# Mutating a minibinder against PstB 3

A lone aspartate stands out in an arginine-rich site on our target, the bacterial phosphate import ATP-binding protein PstB 3. We approach this site with a helical minibinder of 72 residues. All structures and binding effects here are computed predictions, not laboratory measurements.

Target sequence: MNDDQPFCYRVQNLTKAYGSRQVLQLDALDIRPGEIFALVGPSGSGKSTLLRLLNFLEPPTSGAITFQDATVDAGRPAPLALRRRVTTVAQRPILLNRSVWANVQFGLQLRGSRDREGTVAAALAEVGLAHLARQAARTLSGGEAQRVALARAMVIAPDVLLLDEPTANLDPYNVGVIEETVRRLNRQRAMTVVLVTHNVFQARRLAHRIGLLLDGRLIEIAATEDFFANPQDPRTGAFVRGEMVY

Starting binder: MKDLKSALSLFDFMIKTGFGSKEDLKEVYKELKKRIKDYEDKGDEDIDDMSPEELEKLLEDIYKKHIKFLKD

That aspartate is target D164, and it forms a salt bridge with K5 in the binder's first helix. Binder loops and helix 3 also reach the target. Each variant is built on the best design so far, called the parent, and judged against it.

## Variant 1: K16Y/T17W/L58Y

In helix 1, binder K16 hydrogen-bonds to target N55, R84 and V86 and rests on R83, while T17 grazes target L110 and I156. In helix 3, L58 lies against target E58.

For this variant, predicted binding is far lower. No reliable pose emerges, perhaps because the rings crowd the site and displace the lysine's hydrogen bonds. The starting design remains the parent.

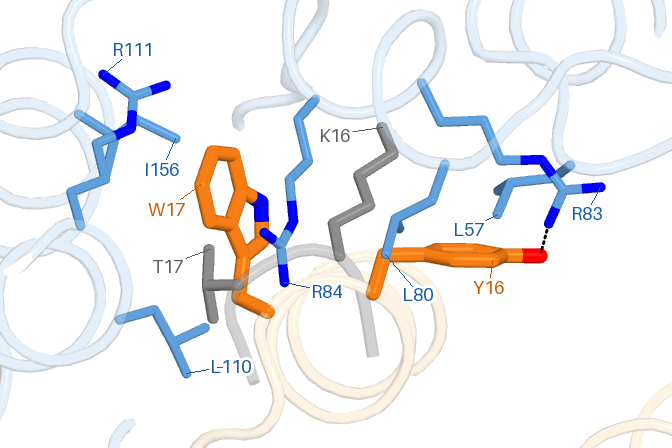
K16Y/T17W near target R83, R84, L110 and I156, with old side chains gray, new ones orange and target residues blue. The close-ups each come from a single predicted structure, whose polar contacts are dashed; the discussion ignores those that don't recur across predictions.

## Variant 2: A7F

Binder A7, in helix 1, only just reaches target I94.

Think of A7F as a predicted upgrade to binding, and our new parent. The ring packs against I94, probably covering nonpolar surface that a methyl group cannot. Elsewhere, binder F13 and F19 gain packing, while D49 and H66 each lose a hydrogen bond.

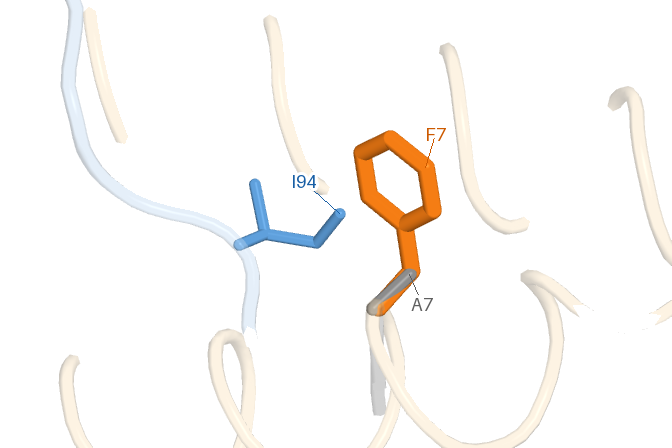
A7F beside target I94.

## Variant 3: L8V/D12L/T17F

Binder L8 and D12 both touch target L57, and D12 also makes a hydrogen bond to target N55 and a salt bridge to R83. Binder T17 leans on target L110.

There is reason to expect that these mutations make binding weaker, so we drop them. F17 spreads across target R84, T87, L110 and I156, but V8 loses contact and L12 keeps only L57. The added packing may not repay the lost polar bonds.

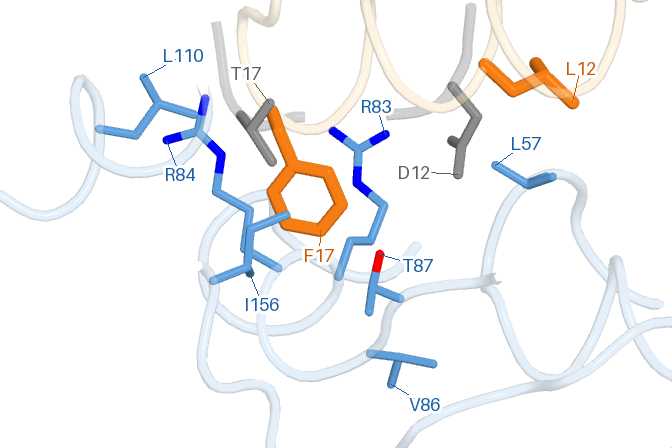
D12L/T17F with target L57, R83, R84, T87, L110 and I156.

## Variant 4: L8F/L10F/E54A

Binder L8 contacts target L57, L10 contacts target I94, and E54 in helix 3 sits against target Y18.

What this set does, basically, is reduce predicted binding, and the parent stays. F10 adds target L96, but F8 hardly reaches L57 and A54 lets go of Y18. Those losses plausibly outweigh the gain.

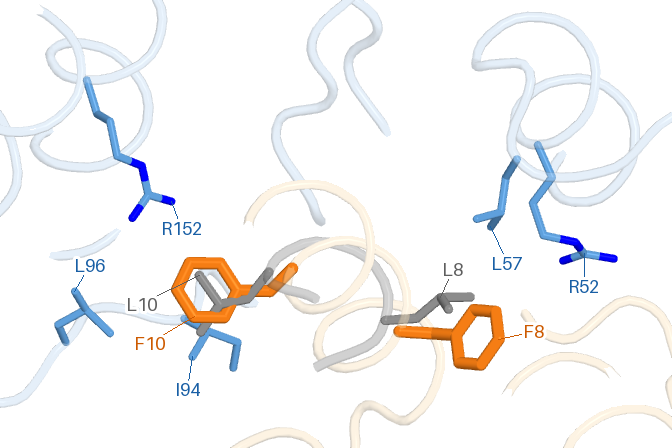
L8F/L10F with target L57, I94 and L96.

## Variant 5: F7I/L10A/G20A/D44E

Binder F7 and L10 share target I94. In the binder's loops, G20 brushes target L96 and F106, and D44 has no lasting contact.

Against the target, this form is predicted to perform far worse than the parent, which we keep. A10 still meets I94, but I7 only skims it, and A20 and E44 have no steady partner. Binder F19 also loses target L96, N103 and R152. Thinner cover over I94 is one possible cause.

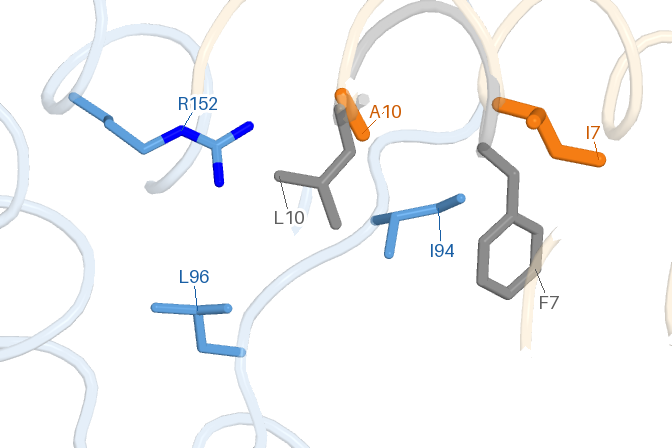
F7I/L10A with target I94, L96 and R152.

## Variant 6: F19G/G20A/D48E

All three positions lie in binder loops. F19 packs against target L96, N103, F106 and R152, G20 lightly touches L96 and F106, and D48 holds nothing steadily.

The way I read the prediction, this is a gain for binding, and it becomes the parent. G19 makes only glancing contact, but binder A20 and M14 settle on target F106, and binder F13 and T17 reach target G107. E48 grazes target G44 and S48. Removing the ring may let helix 1 sit closer, though we cannot credit any one mutation.

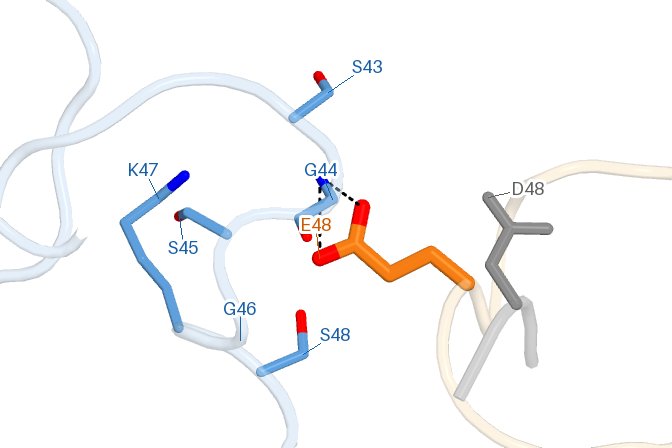
D48E near target G44 and S48.

## Variant 7: K5S/S6D/L10R/E48D

Binder K5 bonds to target S48 and D164. Binder S6 hydrogen-bonds to the target's R92 backbone and touches P93 and I94. L10 also meets I94, while E48 skims target G44 and S48.

For these mutations, modelled binding is much lower, and none is kept. The binder finds no dependable position. Likely liabilities are the broken salt bridge and the new charges beside nonpolar I94.

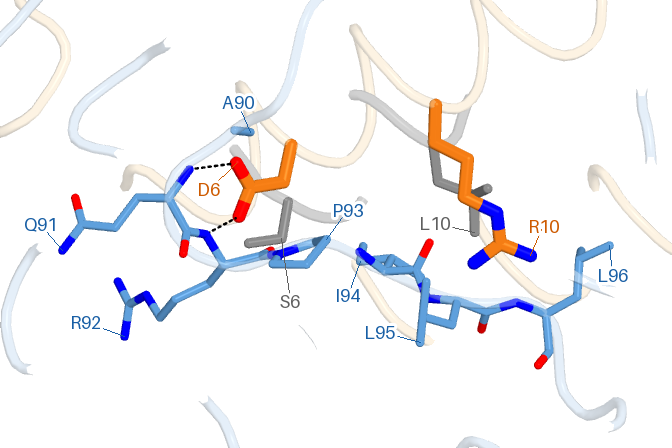
S6D/L10R with target R92, P93, I94 and L96.

## Variant 8: K5R/D12G/K16L/H66M

Binder K5 pairs with target D164, and D12 with target N55 and R83. K16 hydrogen-bonds to target N55, R83, R84 and V86, while H66 in helix 3 brushes target L80 and R83.

Think of this set as a large predicted downgrade, which we discard. No trustworthy pose remains to inspect. Glycine and leucine cannot make the old side-chain bonds, and glycine may also loosen the helix.

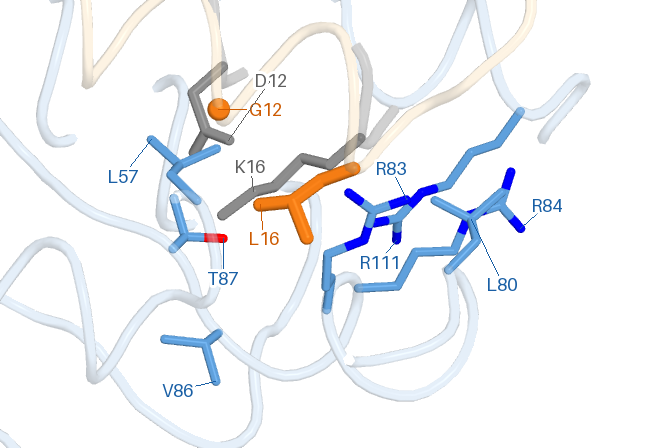
D12G/K16L with target L57, R83, R84 and V86.

## Variant 9: L8R/E54Q/H66F

Binder L8 rests on target L57. E54 touches target Y18 and forms a salt bridge with R21, and H66 lies at the fringe of target L80 and R83.

There is reason to expect far weaker binding, so the parent stands. The binder's placement becomes uncertain. Adding a positive charge and removing a negative one may suit this arginine-rich surface poorly.

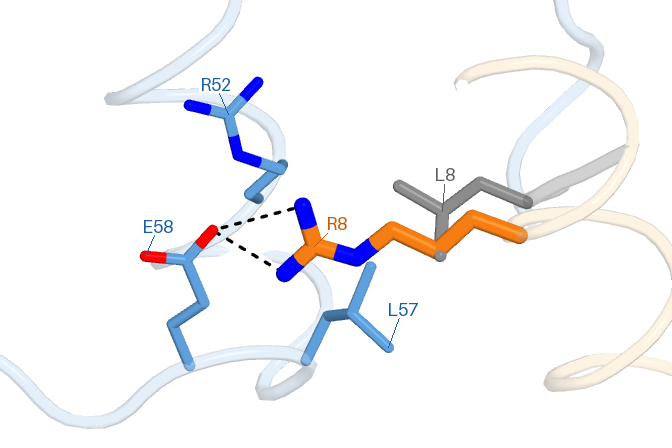
L8R near target R52, L57 and E58.

## Variant 10: L8M/K16A/E48T/I62F

Binder L8 and I62, the latter in helix 3, share target L57. K16 holds its hydrogen bonds around target N55 and V86, and E48 grazes target G44 and S48.

In the prediction, what these mutations do is sharply reduce binding, and we leave them behind. No convincing pose is found. Losing the lysine's bonds is a reasonable suspect, though three other mutations accompany it.

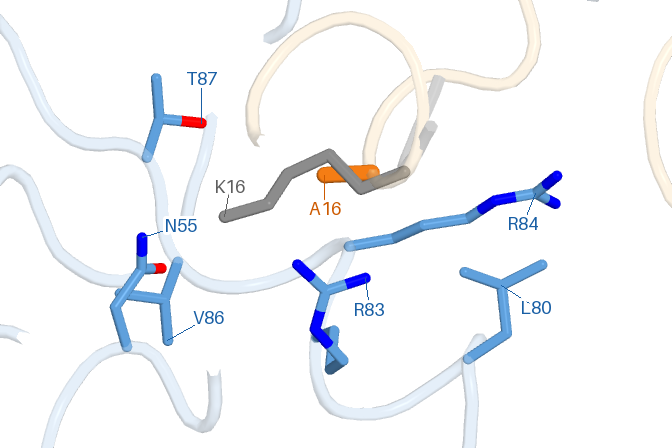
K16A with target N55, R83, R84 and V86.

## Variant 11: K2P/L8M/E27Q/D49E

Near the binder's N-terminus, K2 lies against target R92, a like charge. L8 touches target L57, and E27 in helix 2 has no stable contact. Loop residue D49 hydrogen-bonds to target R21 and T49 and rests on V23.

Against the target, this form is predicted to perform better than the parent, and replaces it. P2 keeps the R92 contact without the charge. E49 retains its partners and adds target G46 and a bond to the T49 backbone. M8 only brushes target R52 and L57, and Q27 stays unengaged. Less repulsion and a longer reach may both contribute.

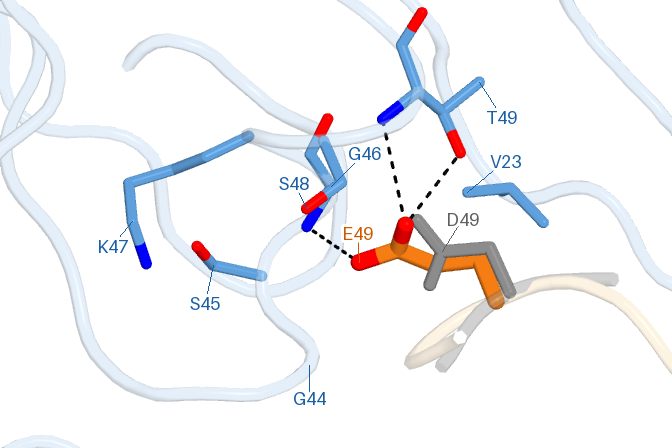
D49E with target V23, G46 and T49.

## Variant 12: S9V

Binder S9, in helix 1, hydrogen-bonds to the backbone of target T88.

The way I see it, S9V is a non-event for predicted binding, so serine stays. Valine packs against target T88 and A90, apparently a fair trade for the hydrogen bond.

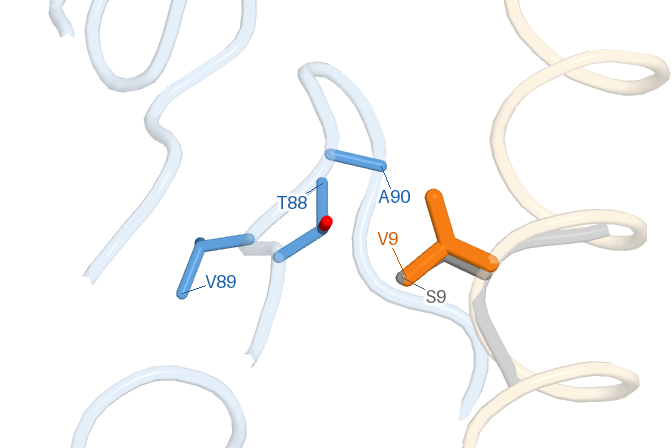
S9V beside target T88, V89 and A90.

## Variant 13: K5M/S6A/L10I

Binder K5 bonds to target S48 and D164, and S6 to the target's R92 backbone. S6 and L10 both touch target I94.

For this trio, computed binding is far lower, and the parent is unchanged. M5 nestles among target L51, R52, T88, A90 and D164, while A6 and I10 keep I94. However, the polar bonds of binder positions 5 and 6 vanish, as do those from S9 to target T88 and from D12 and K16 to target N55. Packing seems a poor substitute for this network.

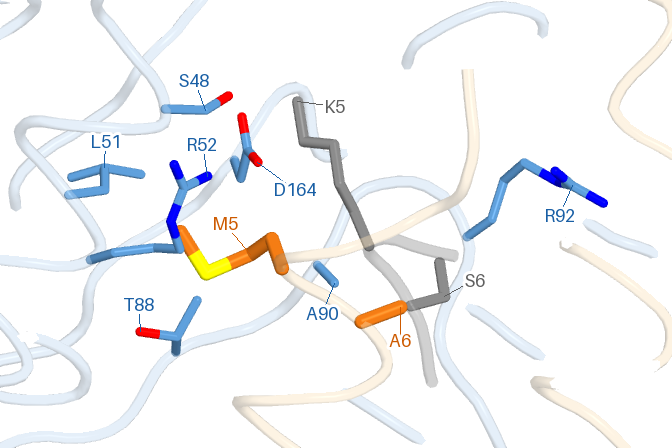
K5M/S6A with target S48, R52, T88, R92 and D164.

## Variant 14: S9R/F13L/D24N

Binder S9 bonds to target T88, and F13 sits among target T87, F106, G107, R152 and I156. In helix 2, D24 forms a salt bridge with target R98.

Think of this variant as a steep downgrade to modelled binding, not carried forward. With no settled pose, we can only infer: arginine may be too large, leucine may underfill the pocket, and asparagine lacks the charge to pair with R98.

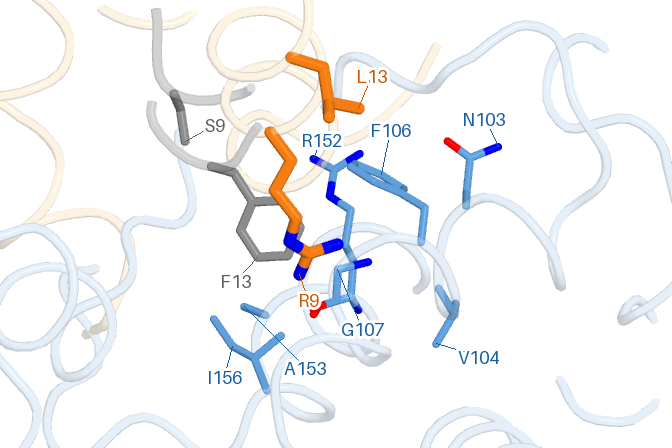
S9R/F13L, laid onto the parent's pose, with target F106, G107, R152 and I156.

## Variant 15: G19E

Binder loop residue G19 lightly touches target F106, G107, Q109 and L110.

There is reason to expect that G19E makes binding weaker, so glycine stays. Glutamate packs against the first three and hydrogen-bonds to the L110 backbone, which does not explain a loss. Farther off, binder S6 loses its packing on target R92 and S9 its bond to target T88, suggesting that bulk here nudges helix 1.

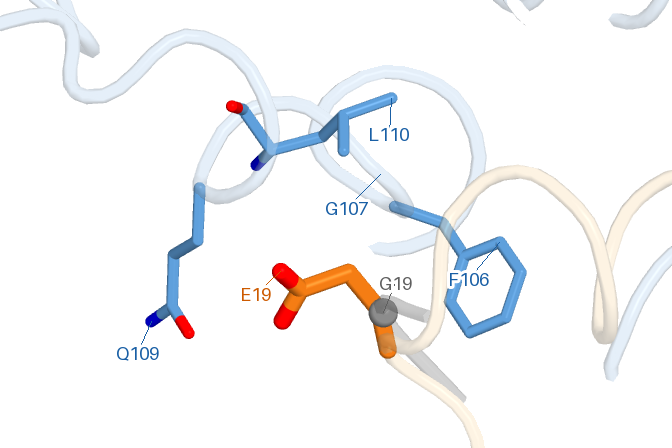
G19E with target F106, G107, Q109 and L110.

## Variant 16: K42P

Binder K42, in helix 2, makes no sustained contact with the target.

What K42P does, basically, is greatly reduce predicted binding, and we reject it. Proline has no steady contact either, yet the pose shifts: binder E49 loses target R21 and V23, and binder I67 meets target Y18, R52 and E58. Proline lacks the amide hydrogen that a helix uses, so it probably distorts the scaffold.

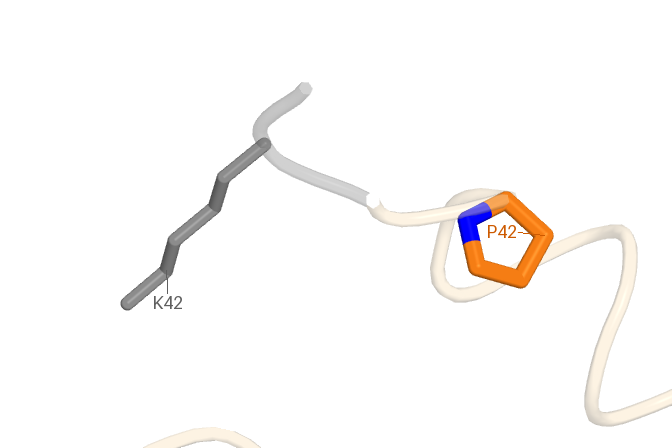
K42P, with the parent laid onto the new pose and no target residue close enough to draw.

## Variant 17: L10I

Binder L10 lies against target I94.

Against the target, the L10I form is expected to perform worse than the parent, so leucine stays. Isoleucine keeps I94 and adds target L96, but packing is lost between binder S6 and target R92, and between binder M50 and target R52. Branching near the backbone may alter how the helix sits.

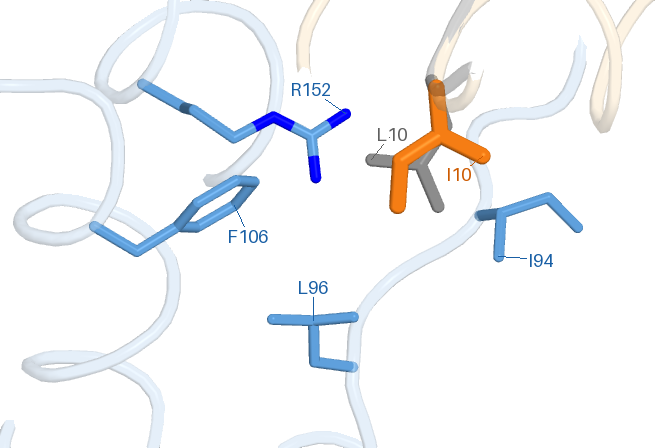
L10I with target I94, L96, F106 and R152.

## The final design

The best design is variant 11, which carries K2P/A7F/L8M/F19G/G20A/E27Q/D48E/D49E. It is predicted to bind far better than the start, and its interface is modelled with confidence.

Final binder: MPDLKSFMSLFDFMIKTGGASKEDLKQVYKELKKRIKDYEDKGDEDIEEMSPEELEKLLEDIYKKHIKFLKD

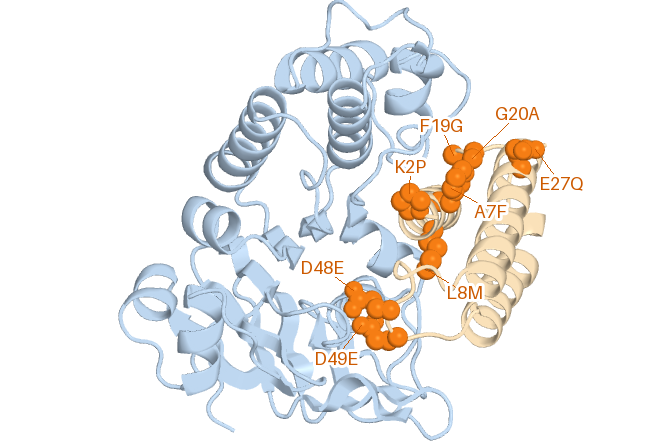
The final complex, with the target pale blue, the binder pale orange and side chains that differ from the start as orange spheres.

## What this target wants

The predictions favor a first helix that combines polar anchors with nonpolar packing. The anchors are binder K5 at target D164 and S48, S6 at the target's R92 backbone, and D12 and K16 around target N55 and R83. Every variant that changes one of them fares worse, although always with other mutations present.

For packing, they favor phenylalanine at binder position 7, the only gain isolated by a single mutation, and leucine at 10, both against target I94. Binder F13 occupies the pocket by target F106 and I156, with small residues favored nearby at 19 and 20. Position 9 accepts serine or valine. Elsewhere, the best design has an uncharged residue at 2, acidic D24 and E54 facing target R98 and R21, and E49 bonding to target T49.

The predictions argue against adding positive charge near the target's arginines, trading the anchors for hydrophobic side chains, and placing proline in helix 2, even at a position with no target contact.